# Nanobody design against a copper-transporting P-type ATPase

Target, from the copper-transporting P-type ATPase: MKKTYKIEVDCANCANLMEDAARKTPGVASATVNFMTQKMNVEFEEGQDPGQVMKAVLKACRKVEPDCEIEL

Starting nanobody, numbered sequentially rather than by an antibody scheme: QLQLVESGGGLVQPGGSLRLSCEASGFTDDTSIMYWYRQAPGKQRELVAFILRRGSTYYADSVKGRFTISRDNAKNTVYLQMNSLRPEDTAIYYCAKSGYLGADVEDYWGKGTPVTVSS

Here is the predicted structure of the unmutated complex.
């Protein structure tokens, strides 16, 4: 299952760090962060709860970019 | 009912200035990121600038130092102050905003306001 989320991130390098953090989060099969459109696309592993996985993704992203936002 | 309405376009000489406005209505979340795009005849639509809820801004290299994006959240309006205009700035300028429709992200576009920079 794939879902798109609105995000806020201040720079392109920061967006790349968020993307990497999202990809490393358990339950995420793949992820992309597009700085120009301020969106994150996430594909979830089979059987995962998107809500729970995205809470973990936000925590991981904030460790690398404290000011980032993901609108859940 | 969701609408984005641009205004302020027109004909201006090179070196001149224009201020574009985009009023959003019907949106329940006025914290959404707002964008300005433009499309010249025969070209692809390109991003000009955006402004984040926190006020951080981004500008395309072609307009840095000449254009300024700002917003007035009380009026649900975003502005594009265009200075030192050049013929290559001639385009239809579009305001854009993303929103959720249920679980899906949808993009909303205004109808555009034309800007012509010509001697």
């Amino acid at each position: 299952m794939k879902k798109t989320y609105k995000i806020e991130v201040d720079c392109a390098n920061c967006a790349n760090l968020m993307e990497d953090a999202a990809r490393k989060t358990p339950g995420v099969a793949s992820a992309t962060v597009n700085f120009m459109t301020q969106k994150m696309n996430v594909e979830f592993e089979e059987g995962q709860d998107p809500g729970q996985v995205m809470k973990a993704v936000l925590k991981a992203c904030r460790k690398v970019e404290p000011d980032c936002e993901i609108e859940l | 009912q969701l609408q984005l309405v641009e205004s302020g376009g027109g004909l201006v000489q090179p070196g001149g200035s224009l201020r574009l406005s985009c009023e959003a209505s019907g949106f329940t979340d006025d914290t959404s990121i707002m964008y300005w795009y433009r499309q010249a005849p025969g070209k692809q639509r390109e991003l000009v600038a955006f402004i984040l809820r926190r006020g951080s801004t981004y500008y395309a290299d072609s307009v840095k130092g000449r254009f300024t994006i700002s917003r007035d959240n009380a009026k649900n309006t975003v502005y594009l102050q265009m200075n030192s205009l050049r013929p290559e700035d001639t385009a239809i300028y579009y305001c854009a905003k993303s929103g959720y429709l249920g679980a899906d992200v949808e993009d909303y576009w205004g109808k555009g306001t034309p800007v012509t920079v010509s001697s």

Every structure here is predicted, and every verdict on binding is computed from it rather than measured.

## 1. Positions 52 and 58

What happens with two replacements in the binder's CDR2, L to N at position 52 and Y to L at position 58?

Result: The candidate is predicted to bind far more weakly, so the starting design remains the running best. There, binder L52 rests against target E8, D10 and Q38, and binder Y58 against target F35 and M36. The candidate has no reliable placement, perhaps because a polar amide and a leucine cannot reproduce that packing.

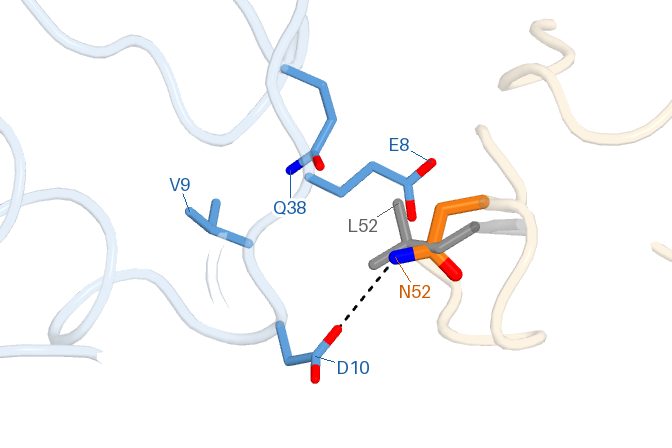
L to N at position 52, with the old side chain in gray, the new one in orange and target E8, V9, D10 and Q38 in blue. The close-ups each come from a single predicted structure, whose polar contacts are dashed; only those that persist from model to model count as bonds in the text.

## 2. Positions 31 and 98

How about T to D at position 31 in CDR1, with S to L at position 98 in CDR3?

Result: The modelled interface deteriorates sharply. Binder T31 has no lasting contact to lose, but S98 lies against target K6 and makes a backbone hydrogen bond to it. Leucine may be too large there, though with the new pose uncertain, the added negative charge could also be responsible.

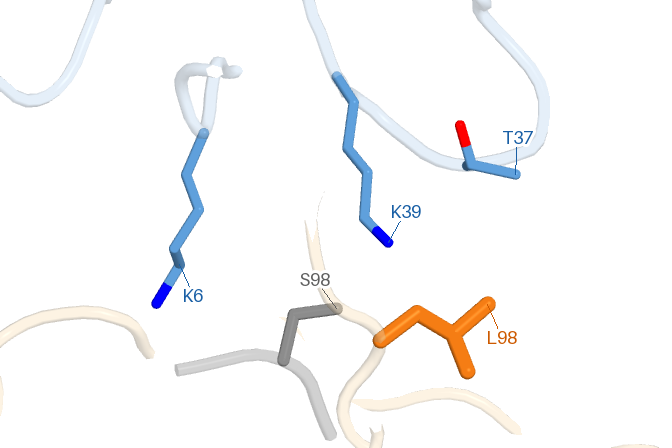
S to L at position 98, overlaid on the earlier pose beside target K6, T37 and K39.

## 3. Positions 31 and 105

What do you expect from T to N at position 31 and V to Y at position 105?

Result: This is a much poorer predicted binder, with no dependable pose. In the running best, V105 of CDR3 nestles among target strand residues T4, Y5, K6 and K39. A tyrosine ring plausibly overfills that space, although its effect is not isolated.

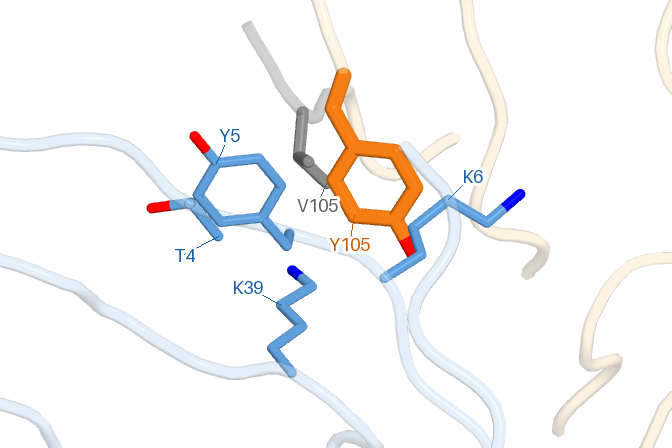
V to Y at position 105, overlaid on the earlier pose beside target T4, Y5, K6 and K39.

## 4. Positions 99 and 103

Within CDR3, what do G to V at position 99 and A to G at position 103 do?

Result: The pair is predicted to boost binding and enters the running best. Binder residue 99 only grazes target K6, before and after. Binder A103 brushes target K3 and T4, and its glycine successor only K3. These contacts do not explain the gain, which may come from the shapes the loop can adopt.

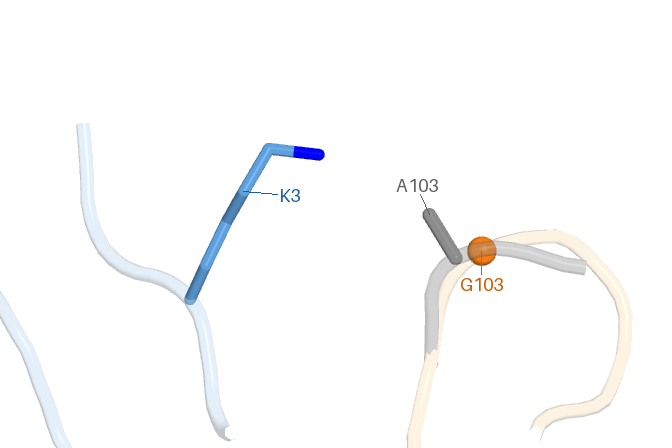
A to G at position 103, near target K3.

## 5. Positions 33 and 107

Where do I to V at position 33 and D to W at position 107 lead?

Result: Predicted binding is greatly diminished, and the nanobody cannot be placed with confidence. I33 of CDR1 had a backbone hydrogen bond to target E8 and touched Q38, while D107 of CDR3 formed a salt bridge with target K39. Valine is a modest trim, but tryptophan removes the charge, making it the likelier cause.

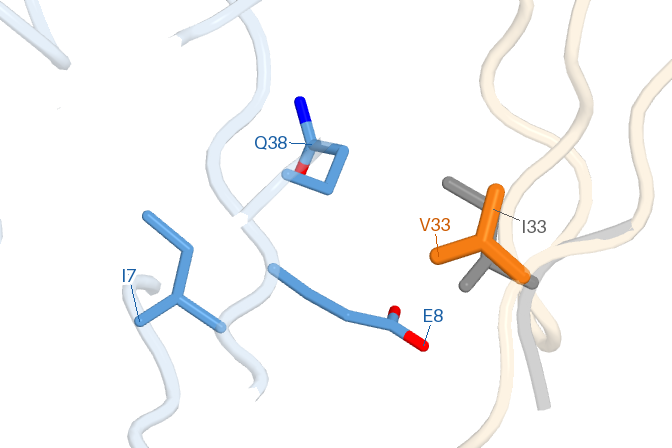
I to V at position 33, overlaid on the earlier pose beside target I7, E8 and Q38.

## 6. Positions 50 and 54

How does CDR2 respond to F to I at position 50 and R to D at position 54?

Result: The candidate is predicted to bind much more weakly. Binder F50 had covered target F35, M36 and Q38, and binder R54 had paired with the target's acidic D67 and E69. No trustworthy pose emerges, but losing the ring and setting an acid against acids are both plausible costs.

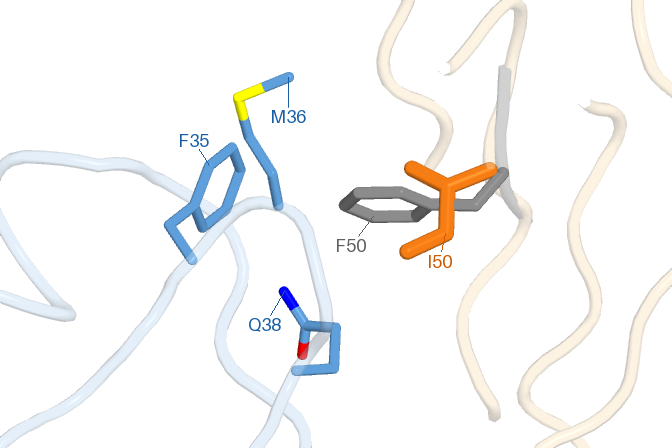
F to I at position 50, overlaid on the earlier pose beside target F35, M36 and Q38.

## 7. Positions 99 and 100

What follows from V to G at position 99 and Y to G at position 100?

Result: The modelled interface deteriorates. Binder Y100 had lain against target Y5, K6 and E71, hydrogen bonding to the backbone of the last two. Both glycines merely skim K6. Meanwhile, binder G103 gains a backbone hydrogen bond with target T4, and binder D104 a salt bridge with target K3. With contacts both lost and gained, the cause remains open.

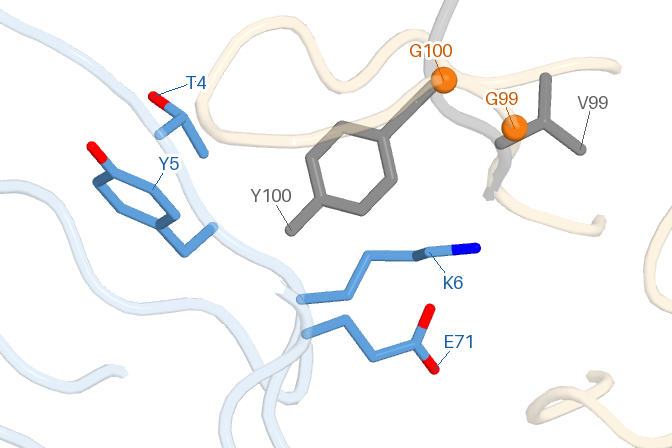
V to G at position 99 and Y to G at position 100, with target T4, Y5, K6 and E71.

## 8. Positions 33 and 100

What if I to P at position 33 accompanies Y to G at position 100?

Result: This gives a poorer predicted binder. The tyrosine's hydrogen bonds disappear, and binder P33 touches target E8 without the former backbone hydrogen bond, probably because proline has no amide hydrogen to donate. Elsewhere, binder Y35 shifts its packing from target T37 to Q38, and binder S56 and V105 lose contacts with target D10 and K39, respectively.

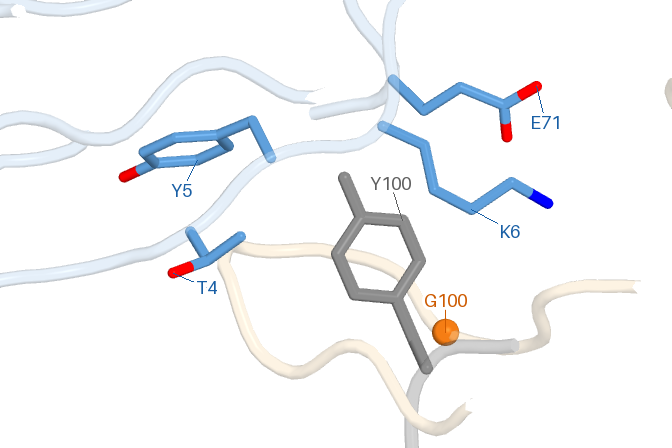
Y to G at position 100, with target T4, Y5, K6 and E71.

## 9. Positions 50 and 100

How do F to V at position 50 and Y to W at position 100 fare?

Result: They are predicted to diminish binding severely, leaving the pose uncertain. Valine probably cannot span target F35, M36 and Q38 as phenylalanine does, consistent with candidate 6. Tryptophan also adds bulk and removes a hydroxyl beside target K6 and E71, so either replacement could contribute.

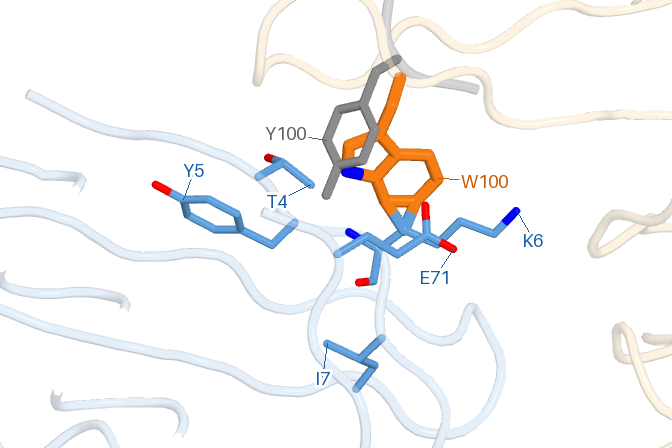
Y to W at position 100, with target T4, Y5, K6, I7 and E71.

## 10. Positions 32 and 99

What is your guess for S to H at position 32 and V to E at position 99?

Result: The candidate is predicted to bind more weakly. Where the old residues made only glancing contact, H32 of CDR1 now hydrogen bonds to target E71, and E99 of CDR3 forms a salt bridge with target K6. However, binder L52 stops packing against target E8. New polar contacts may not repay the cost of shedding water and disturbing neighbours.

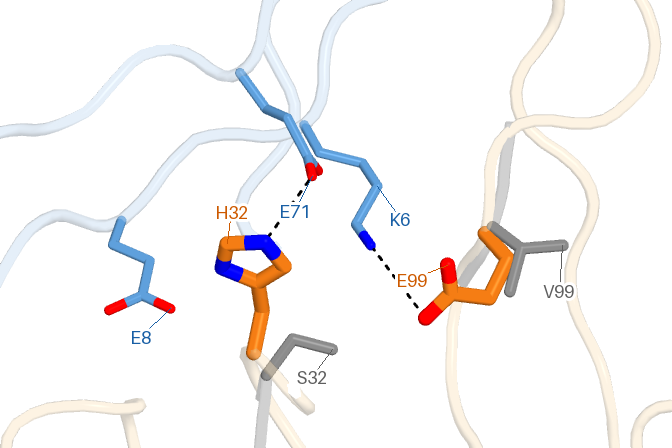
S to H at position 32 and V to E at position 99, with target K6, E8 and E71.

## 11. Positions 54 and 107

What comes of R to K at position 54 and D to Y at position 107?

Result: The modelled interface deteriorates greatly, and no convincing pose remains. Lysine keeps the positive charge facing target D67 and E69 but lacks arginine's broad hydrogen-bonding head. Tyrosine cannot form the salt bridge to target K39. Either loss could matter.

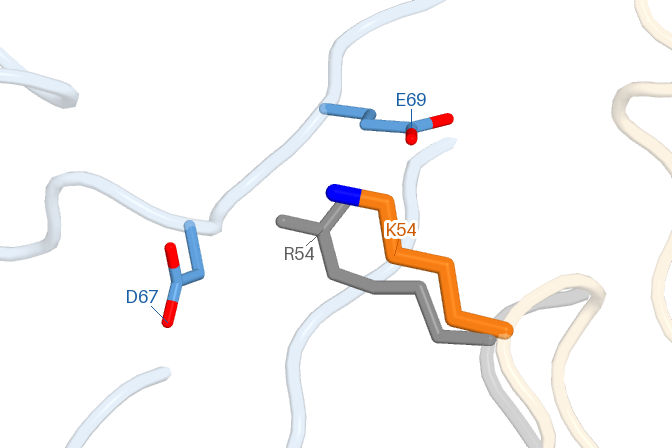
R to K at position 54, overlaid on the earlier pose beside target D67 and E69.

## 12. Positions 33 and 100

What if I to V at position 33 accompanies Y to G at position 100?

Result: This candidate is predicted to bind more tightly and becomes the running best. Binder V33 gives up target Q38 but keeps the backbone bond to E8. The tyrosine's contacts go, while binder S32 gains a hydrogen bond to target K6 and binder G103 a backbone bond with target T4.

Candidate 8 differs only in having proline at position 33, so valine is the better of the two here, plausibly because it preserves the bond to E8.

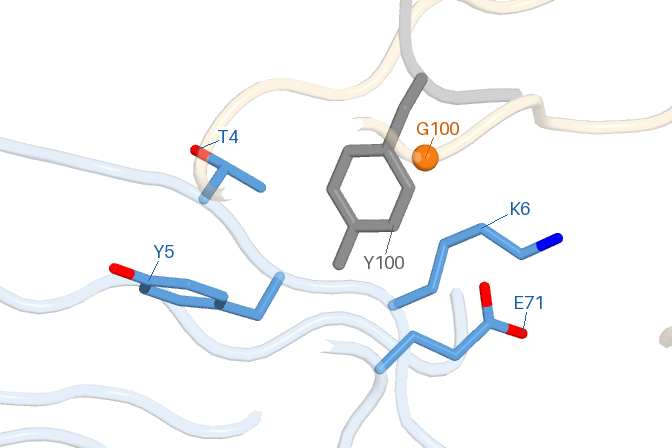
Y to G at position 100, with target T4, Y5, K6 and E71.

## 13. Positions 98 and 106

How does CDR3 respond to S to T at position 98 and E to Y at position 106?

Result: The modelled interface improves, and both replacements are carried forward. Binder T98 retains serine's packing and backbone hydrogen bond with target K6, and binder residue 106 has no consistent target contact in either form. The contacts therefore leave the gain unexplained.

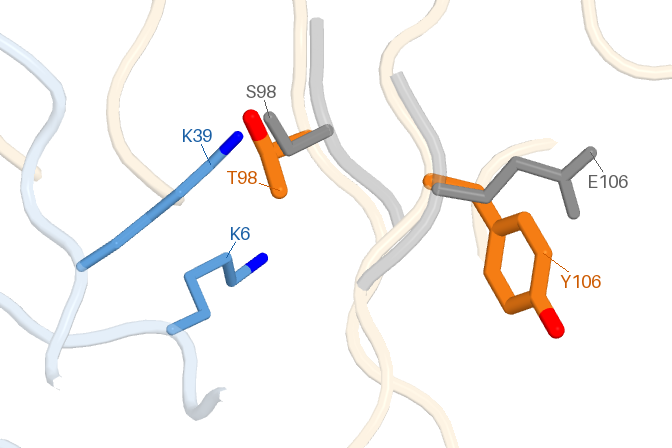
S to T at position 98 and E to Y at position 106, with target K6 and K39.

## 14. Positions 58 and 107

What do you expect from Y to N at position 58 and D to M at position 107?

Result: A far poorer predicted binder emerges, without a reliable placement. Asparagine offers no ring to lay against target F35 and M36, and methionine no charge for target K39. Every replacement of binder D107 has accompanied a large decline, suggesting that its salt bridge matters, though none is tested alone.

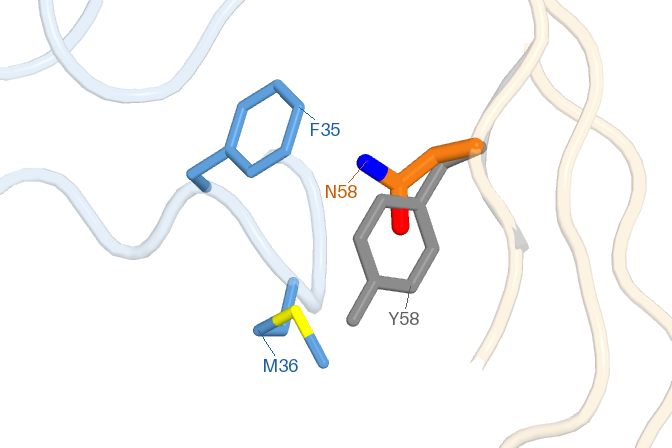
Y to N at position 58, overlaid on the earlier pose beside target F35 and M36.

## 15. Positions 100 and 103

Where do G to Q at position 100 and G to S at position 103 lead?

Result: The pair is predicted to diminish binding sharply. Binder Q100 makes contacts that glycine lacked, packing against target K6 and E71 and hydrogen bonding to their backbones. Yet binder residues 103 and 104 both lose their backbone bonds with target T4, and binder V105 leaves target K6. Pairing with the target's strand appears to be worth more than the added side-chain contacts.

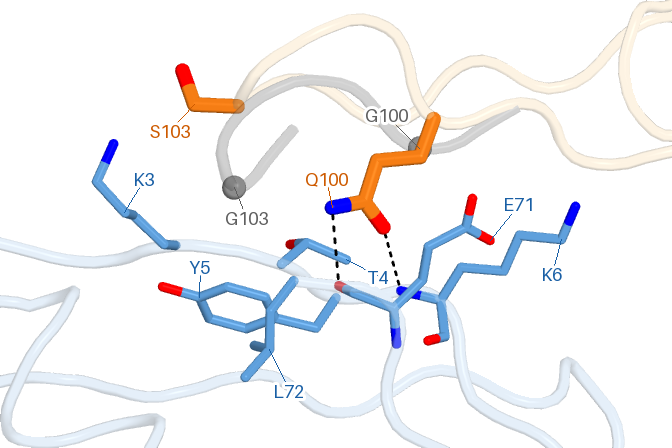
G to Q at position 100 and G to S at position 103, with target K3, T4, Y5, K6, E71 and L72.

## 16. Positions 54 and 103

How about R to A at position 54 and G to D at position 103?

Result: The candidate is predicted to bind far more weakly, and its pose is doubtful. Alanine cannot keep arginine's salt bridge to target D67. Aspartate, being less flexible than glycine, may also disrupt backbone pairing with target T4.

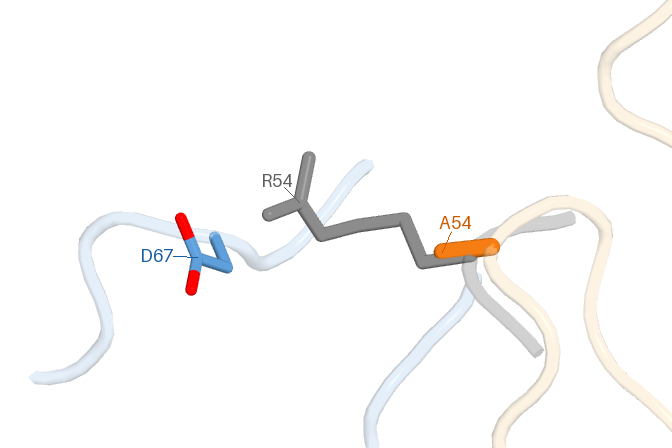
R to A at position 54, overlaid on the earlier pose beside target D67.

## 17. Positions 35 and 102

What happens with Y to R at position 35 in CDR1 and G to S at position 102 in CDR3?

Result: The modelled interface deteriorates markedly. Binder Y35 had leaned on target T37 and hydrogen bonded to its backbone, whereas arginine hardly engages M36 or T37. Binder residue 102 stays peripheral, near target K3 and now L72. Binder V33 also loses its bond to target E8, and binder L52 its contact with target D10, suggesting a disturbance that spreads.

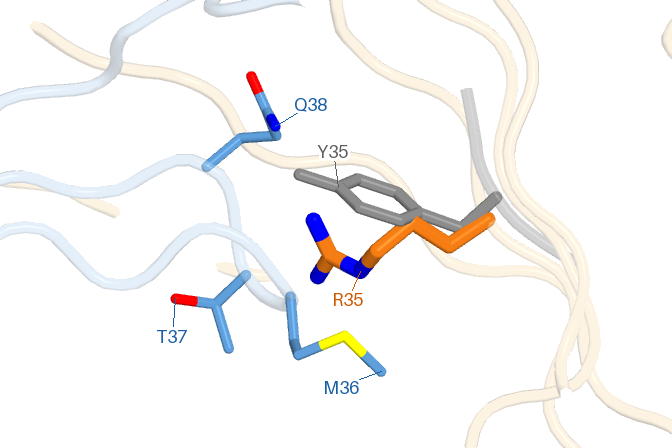
Y to R at position 35, with target M36, T37 and Q38.

## What the predictions favor

The best design overall is candidate 13: QLQLVESGGGLVQPGGSLRLSCEASGFTDDTSVMYWYRQAPGKQRELVAFILRRGSTYYADSVKGRFTISRDNAKNTVYLQMNSLRPEDTAIYYCAKTVGLGGDVYDYWGKGTPVTVSS

It combines the replacements from candidates 4, 12 and 13, has a confidently modelled interface, and is predicted to bind far more tightly than the starting design.

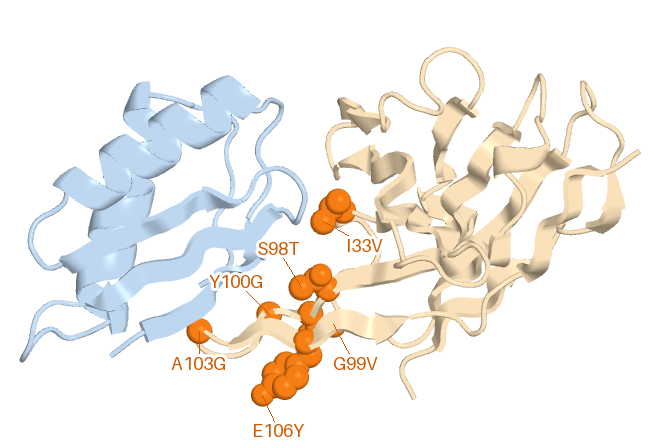
The final complex, with the target in pale blue, the binder in pale orange and side chains that differ from the start as orange spheres.

Because replacements come in pairs, most preferences for single positions are inferences. Along the target's strand from K3 to K6, the predictions favor backbone pairing. Binder G103 and D104 bond with target T4, a compact V105 fits alongside, and small polar residues at binder positions 32 and 98 engage target K6. Glycine at binder position 100 is favored in the company of V33 and V99, with V33 holding a backbone bond to target E8.

Over target F35 to Q38, they favor aromatic rings at binder positions 35, 50 and 58, supported by the nonpolar L47 and L52. They also favor complementary charges: binder R53 and R54 facing target E69 and D67, and binder D107 facing target K39.

The predictions argue against removing those rings, replacing binder R54 or D107, placing proline at position 33, or adding large side chains at 98 or 105. They also caution against new side-chain contacts that come at the expense of backbone pairing with the target.